Side-chain choices in a minibinder against PqqD

An exposed strand flanked by helices and loops poses a twofold chemical problem: a partner has to satisfy polar backbone groups as it displaces their water, and also fit the mix of oily and charged side chains around them. Here that site belongs to coenzyme PQQ synthesis protein D (PqqD) from Chitinophaga, and the partner is a 94-residue minibinder.

Target sequence: MSESVQTSLCKETIVRRNERNFLVSRIGEEVVLMDIHNGQYIGLNAVGSAIWEKLEQPVAIHDVVNALMQEYAISMQLCEQETLLFLQKMMQHRMLIVD

Starting binder: MTLKEKLREAVERLEALSEEDRKGNAMVALEIFKLLVEGDKEEELKALPEEYRSLLEEPYPFFKGEYKDQFEMYIIPADDFKKGVLAYAKKVIQ

A model of the two together, with the target as the first chain:
Amino acid sequence: MSESVQTSLCKETIVRRNERNFLVSRIGEEVVLMDIHNGQYIGLNAVGSAIWEKLEQPVAIHDVVNALMQEYAISMQLCEQETLLFLQKMMQHRMLIVD
Amino acid sequence: MTLKEKLREAVERLEALSEEDRKGNAMVALEIFKLLVEGDKEEELKALPEEYRSLLEEPYPFFKGEYKDQFEMYIIPADDFKKGVLAYAKKVIQ
Repeated sequence: MSESVQTSLCKETIVRRNERNFLVSRIGEEVVLMDIHNGQYIGLNAVGSAIWEKLEQPVAIHDVVNALMQEYAISMQLCEQETLLFLQKMMQHRMLIVD
Repeated sequence: MTLKEKLREAVERLEALSEEDRKGNAMVALEIFKLLVEGDKEEELKALPEEYRSLLEEPYPFFKGEYKDQFEMYIIPADDFKKGVLAYAKKVIQ
């Protein structure tokens, strides 16, 4: 098997959500995922759920950031920083596919 | 059916499942959680422990002003989630 993939997310990276191996439920206005294999629930807050919904189709990270800035009053630098961190967490939990 | 009757039925189904049936347990536990959250007309969201309620809280600080925290992703072991929704559903059923 090849060594672990060195994955570095940047604003040009194309990503989409990975729903495989999760039961996905929308409760209230927020997304909850049940990871059956790891025996844990993963809850997303309102902003995390908004990101999840924007990842239904392949999309560049900077387009996600731009869309969030249309919905919220936030600086570009902070929005990009926090979105990249959130997407990194998604990748760690196998919730993200990097194209 | 009333919220209490729906909860009682779901609790009985969850408790009858084998612990090894992970998918079944997840489906019914999520059903109970949804009933607790969305049954606000007859029951109150505050019946849930605060750690489970944070899955639903708004606003998240990141988008409401100066940003101090990262996006929140809550990880809850399935056994803890099951115990929590059962405990709070039974409290609502009383």

Every structure and every effect on binding described here comes from computation, not experiment. Each mutant is compared with the parent, meaning the best design so far.

1. Binder Met73 sits on a strand and touches target Ile42, Leu44, Phe86, Lys89, Met90, His93 and Met95. True or false: swapping Met73 to Thr weakens predicted binding? True, and by a large margin. The mutant cannot be placed reliably on the target, so its contacts are unknown. A short, polar threonine probably fails to fill the largely oily pocket that methionine reaches into.

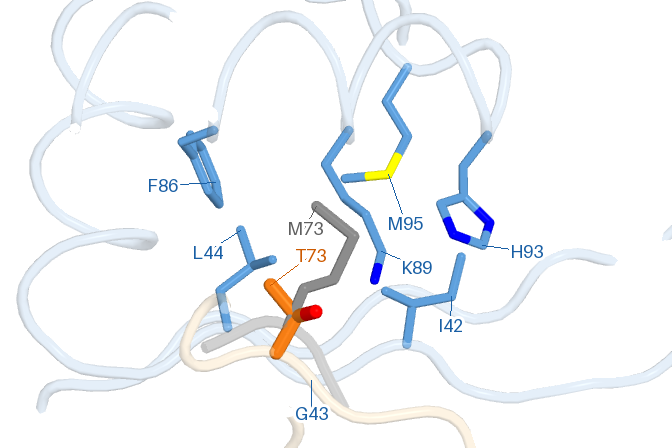
Met73 to Thr, with the old side chain gray, the new one orange and target residues blue, including Ile42, Leu44, Phe86 and Met95. Dashes in these pictures mark polar contacts in a single prediction; only those that persist from model to model count as bonds in the text.

2. Binder Lys34, on helix 2, lies against target Ile27. Does Lys34 to Asp leave binding unchanged? No, predicted binding falls sharply, and no dependable model of the complex emerges. Lysine's long carbon stem can cover an isoleucine while keeping its charge at a distance, whereas aspartate probably brings a charge too near that nonpolar surface.

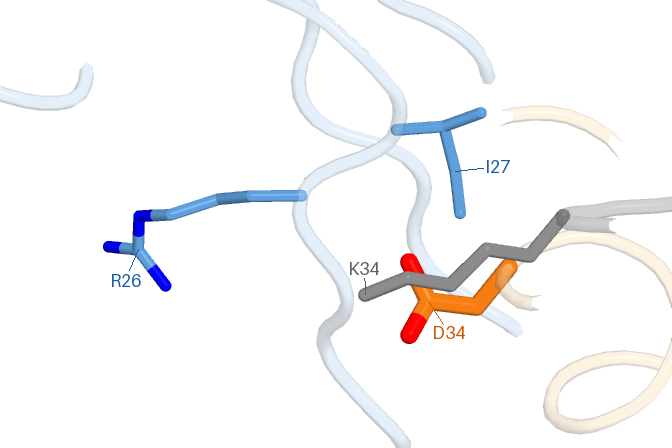
Lys34 to Asp, beside target Arg26 and Ile27.

3. Binder loop residue Gln70 grazes target Glu82, while Ala78, on binder helix 5, touches target Gly39 and Tyr41 and shares a backbone hydrogen bond with Gly39. Would I regret ordering Gln70 to Pro with Ala78 to Met? No, predicted binding improves greatly, and this mutant becomes the parent. Pro70 rests on target Val47, and Met78 keeps the backbone bond while spreading over target Met34, Ile36, Gly39 and Gln40. A stiffer loop and more buried surface may both help, but neither swap can be credited alone.

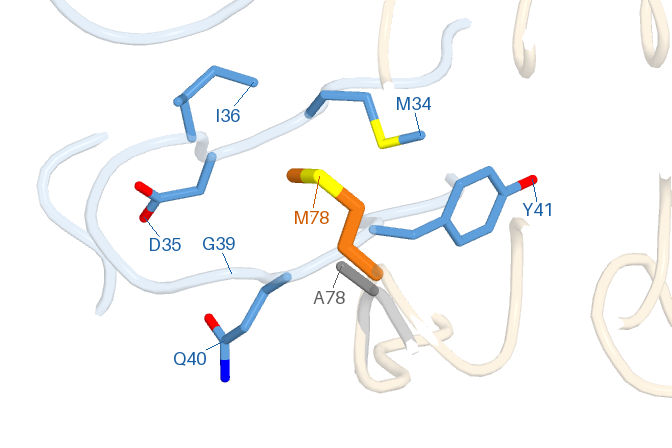
Ala78 to Met, among target Met34, Ile36, Gly39, Gln40 and Tyr41.

4. Binder strand residue Ile76 touches target Tyr41 and pairs with its backbone. Is the Ile76 to Phe mutant worth synthesizing for tighter binding? Likely yes: predicted binding improves, and the swap is carried forward. Phe76 keeps both interactions, and binder Ala26 and Leu30 now also engage Tyr41, though binder Val37 loses target Ile27. The larger ring may help the binder close around the tyrosine.

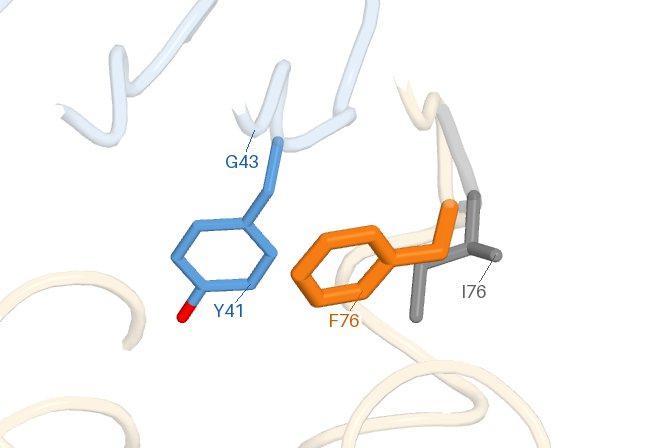
Ile76 to Phe, beside target Tyr41 and Gly43.

5. Binder Lys23, on helix 2, touches target Leu23, and binder loop residue Phe71 contacts target Val47, Ile51, Ile74 and Glu82. True or false: Lys23 to Trp with Phe71 to Leu makes a weaker binder? True, it is predicted to be much weaker. Trp23 reaches target Phe22, Leu23, Met34 and Ile36. Leu71 gains target Phe86 but loses Ile51 and Ile74, and binder Glu72 loses its backbone bond to target Asn45. A less securely seated loop is plausible, although either swap could be responsible.

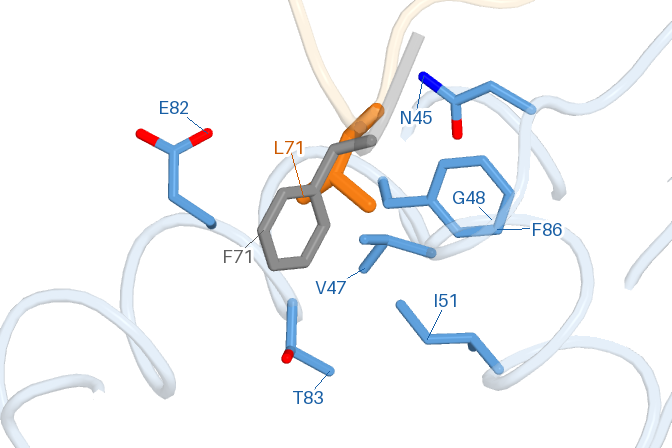
Phe71 to Leu, near target Val47, Ile51, Glu82 and Phe86.

6. Binder Phe63, on helix 4, covers target Ile27 and Val32, and binder Met78 touches target Met34, Ile36 and Gly39 through Tyr41. Does Phe63 to Val with Met78 to Thr leave binding unchanged? No, computed binding drops steeply, and the bound arrangement is uncertain. Both swaps shorten hydrophobic side chains and could leave gaps, but their effects cannot be separated.

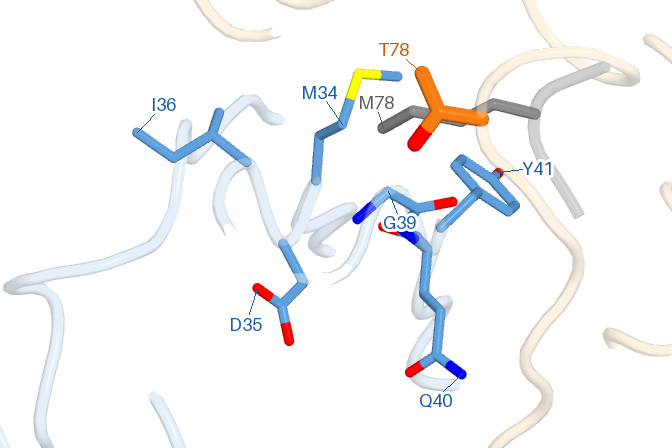
Met78 to Thr, with target Met34, Ile36, Gly39 and Tyr41.

7. Binder strand residue Ile75 touches target Gln40, Ile42 and His93. Is Ile75 to Val something I'd regret ordering? Not really; predicted binding is about the same, and the parent stays. Val75 retains Gln40 and Ile42, while binder Met73 takes up the contact with His93, which may offset the missing carbon.

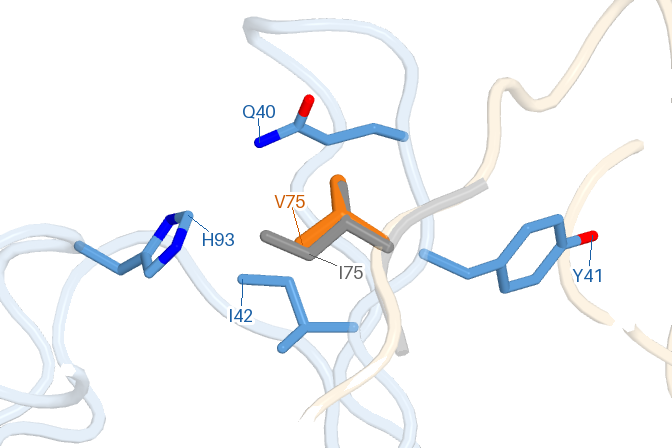
Ile75 to Val, near target Gln40, Ile42 and His93.

8. Binder Phe63 lies on target Ile27 and Val32, and binder strand residue Tyr74 pairs with the backbone of target Gly43. Is Phe63 to Met with Tyr74 to Gln worth synthesizing for tighter binding? No, it is predicted to bind far worse. Gln74 keeps the backbone bond, but Met63 makes no lasting target contact, and binder Met27, Leu30 and Phe62 each lose some packing. Removing the Phe63 ring may loosen this hydrophobic cluster, though the glutamine could also contribute.

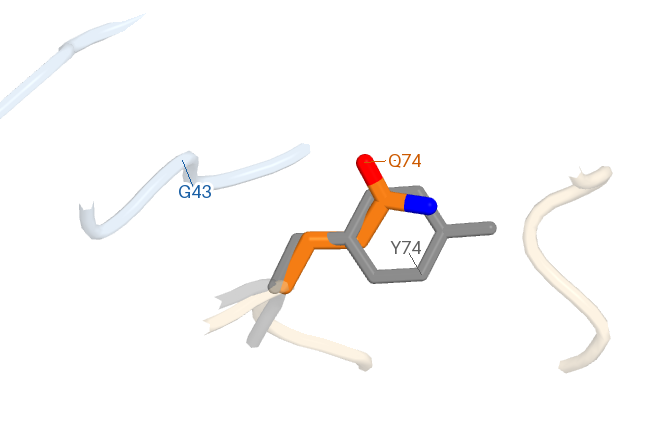
Tyr74 to Gln, beside target Gly43.

9. Binder Leu30, on helix 2, meets target Val32, Met34 and Tyr41, while binder Phe62, on helix 4, meets target Glu30, Gly43, Leu44 and Asn45. True or false: Leu30 to Lys with Phe62 to Val weakens binding? True, the predicted loss is large. With no trustworthy placement of this mutant, a buried charge at position 30 and lost ring packing at position 62 are both possible causes.

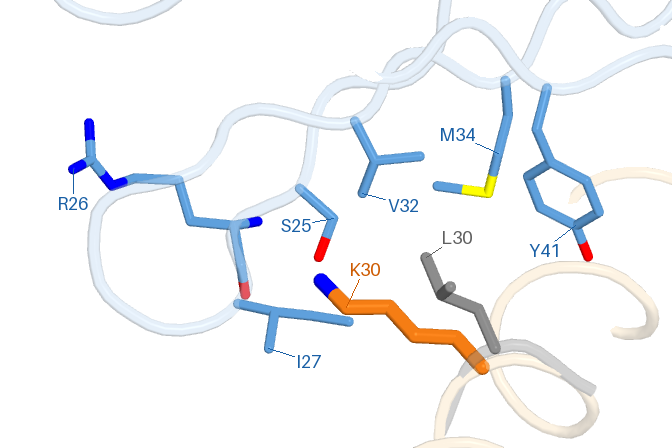
Leu30 to Lys, with the mutant laid onto the earlier design's pose near target Val32, Met34 and Tyr41.

10. Binder Lys23 leans on target Leu23. Does Lys23 to Phe, on its own, leave binding unchanged? No, predicted binding goes down a long way. Phe23 keeps Leu23 and adds target Ile36, so the contacts do not explain the loss. The result also suggests that the tryptophan in mutant 5 may have been harmful despite its extra contacts.

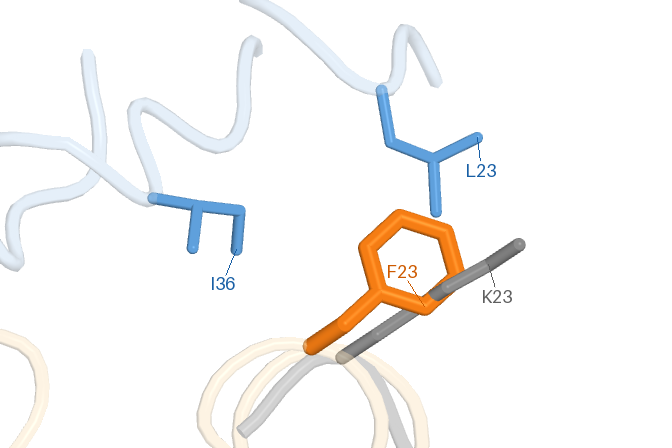
Lys23 to Phe, beside target Leu23 and Ile36.

11. Binder Phe76 rests against target Tyr41 and bonds to its backbone. Would I regret ordering Phe76 to His? Probably; modelled binding gets much worse. His76 retains both interactions, but binder Leu30 loses target Val32 and Tyr41, and binder Met27 loses target Met34. Since phenylalanine beats both isoleucine and histidine, the position seems to reward bulk and hydrophobicity together.

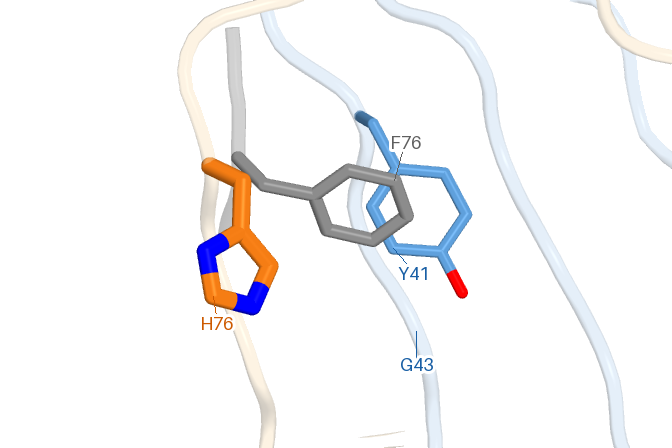
Phe76 to His, near target Tyr41 and Gly43.

12. In the binder's loop, Tyr67 touches target Asn45 and Ala46, while Pro70 touches target Val47 and makes backbone bonds with Val47 and Gly48. Is Tyr67 to Thr with Pro70 to Tyr worth making for tighter binding? No, expected binding is far poorer. Thr67 has no persistent target contact, and Tyr70 trades those backbone bonds for one to Asn45, lying instead against target Ile74, Leu78 and Glu82. The loop probably fits the start of the target helix less well, through either swap or both.

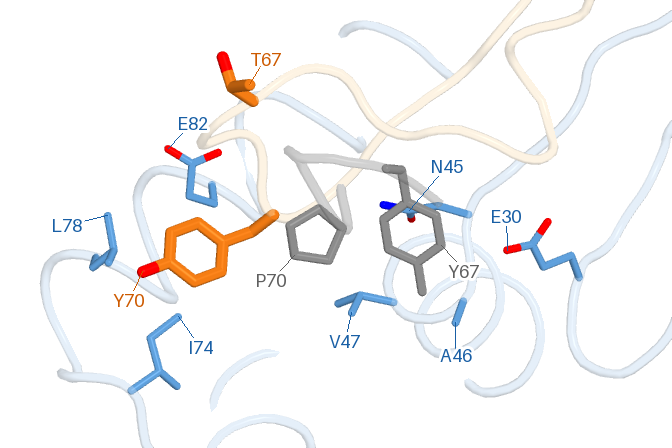
Pro70 to Tyr and Tyr67 to Thr, with target Asn45, Ala46, Val47, Ile74, Leu78 and Glu82.

13. Binder Tyr74 engages the target only through its backbone bond with Gly43. True or false: Tyr74 to Ile makes a weaker binder? False, it is predicted to be stronger and becomes the parent. Binder Ile74 keeps the bond and now also nestles against Gly43, while binder Tyr67 exchanges packing on target Asn45 for a backbone hydrogen bond to it. Isoleucine branches near the backbone and favors strands, which may steady the pairing.

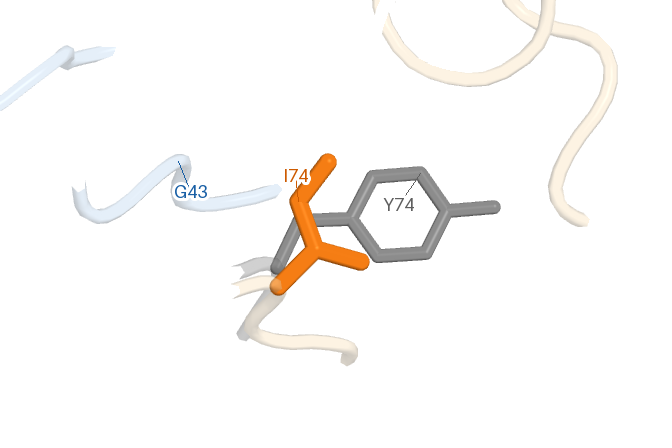
Tyr74 to Ile, beside target Gly43.

14. Binder Phe71 sits among target Val47, Ile51, Ile74 and Glu82. Does Phe71 to Gln leave binding unchanged? No, predicted binding goes down. Gln71 makes a backbone hydrogen bond to target Asn45 but gives up the ring's contacts, and binder Tyr67 and Pro70 each lose a backbone bond. A polar amide is probably a poor match for this mostly hydrophobic patch.

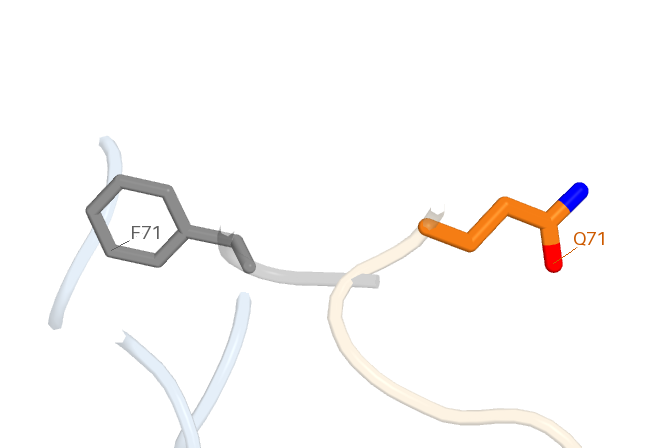
Phe71 to Gln, with the old binder laid onto the new pose and no target residue close enough to draw.

15. The parent still has Phe71 on that same patch. Is Phe71 to Lys something I'd regret ordering? Probably; predicted binding is far worse. Lys71 only brushes target Asn45 and forms no salt bridge with target Glu82, while binder Pro70 loses its backbone bonds to target Ala46 and Val47. As with glutamine, losing the ring appears to unseat the neighboring loop, and the charge may add to the cost.

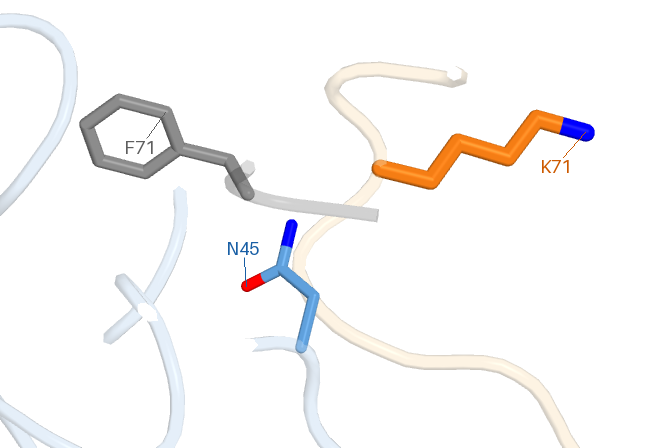
Phe71 to Lys near target Asn45, with the old binder laid onto the new pose.

16. Binder Gly84, in helix 5, has no sustained contact with the target. Is Gly84 to Ala worth synthesizing for tighter binding? Probably not; computed binding looks unchanged, and the parent is kept. Alanine generally suits helices better than glycine, but Ala84 also stays off the target, which may be why it matters so little.

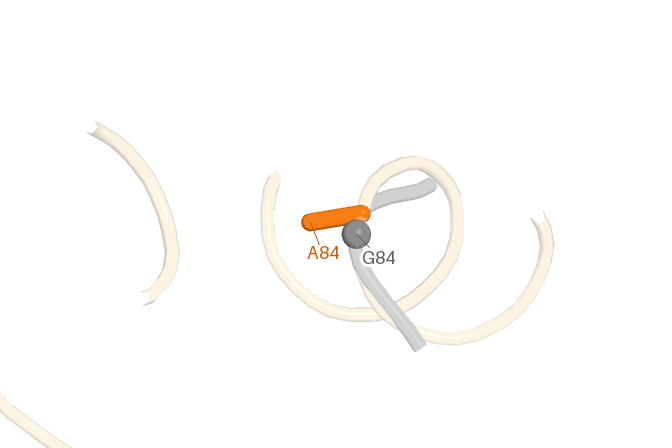
Gly84 to Ala, with no target residue close enough to draw.

17. Binder Leu30 lies across target Val32, Met34 and Tyr41. True or false: Leu30 to Met weakens binding? False; predicted binding barely shifts, and leucine stays. Met30 keeps those contacts and adds target Ile27, while binder Ala26 loses target Met34. The two similarly sized nonpolar side chains appear to serve equally well.

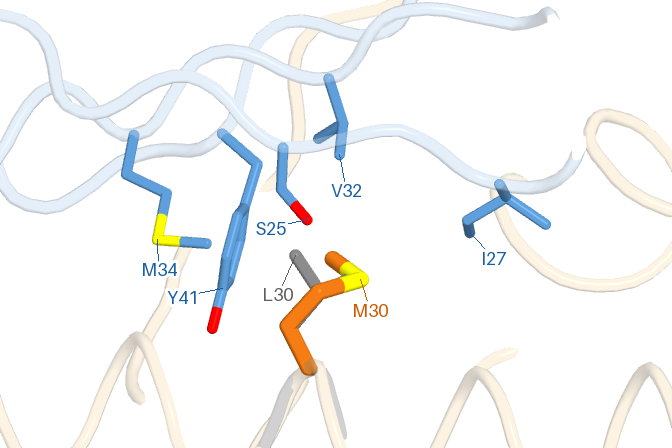
Leu30 to Met, among target Ile27, Val32, Met34 and Tyr41.

The best design in the series is mutant 13, which carries Gln70 to Pro, Tyr74 to Ile, Ile76 to Phe and Ala78 to Met. It is predicted to bind far better than the starting design, with a confidently modelled interface.

Final binder: MTLKEKLREAVERLEALSEEDRKGNAMVALEIFKLLVEGDKEEELKALPEEYRSLLEEPYPFFKGEYKDPFEMIIFPMDDFKKGVLAYAKKVIQ

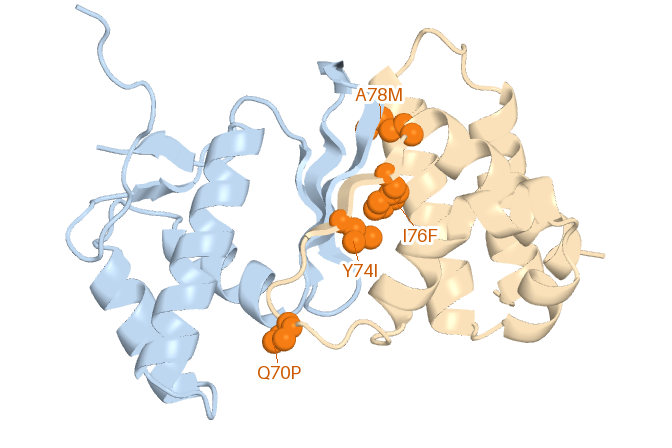
The whole final complex, with the target pale blue, the binder pale orange and the side chains that differ from the start as orange spheres.

The predictions favor a binder strand that pairs with the backbone of target Tyr41 and Gly43, surrounded by well-fitted nonpolar side chains. Single swaps support a long, oily Met73 for the pocket around target Leu44 and Phe86, a strand-forming Ile74 over target Gly43, and a hydrophobic Phe76 ring against target Tyr41. They also support Phe71 on target Val47 and Ile51. Binder Pro70 and Met78 are favored as a pair, and the case for keeping binder Phe62, Phe63 and Tyr67 likewise rests on double swaps.

There is some latitude at binder position 30 (leucine or methionine), 75 (isoleucine or valine) and 84 (glycine or alanine). On helix 2, the predictions favor keeping Lys23 and Lys34, avoiding an aromatic ring at the former, even though it adds contacts, and aspartate at the latter. Along the loop and strand, they argue against putting polar side chains in place of binder Phe71, Met73 or Phe76.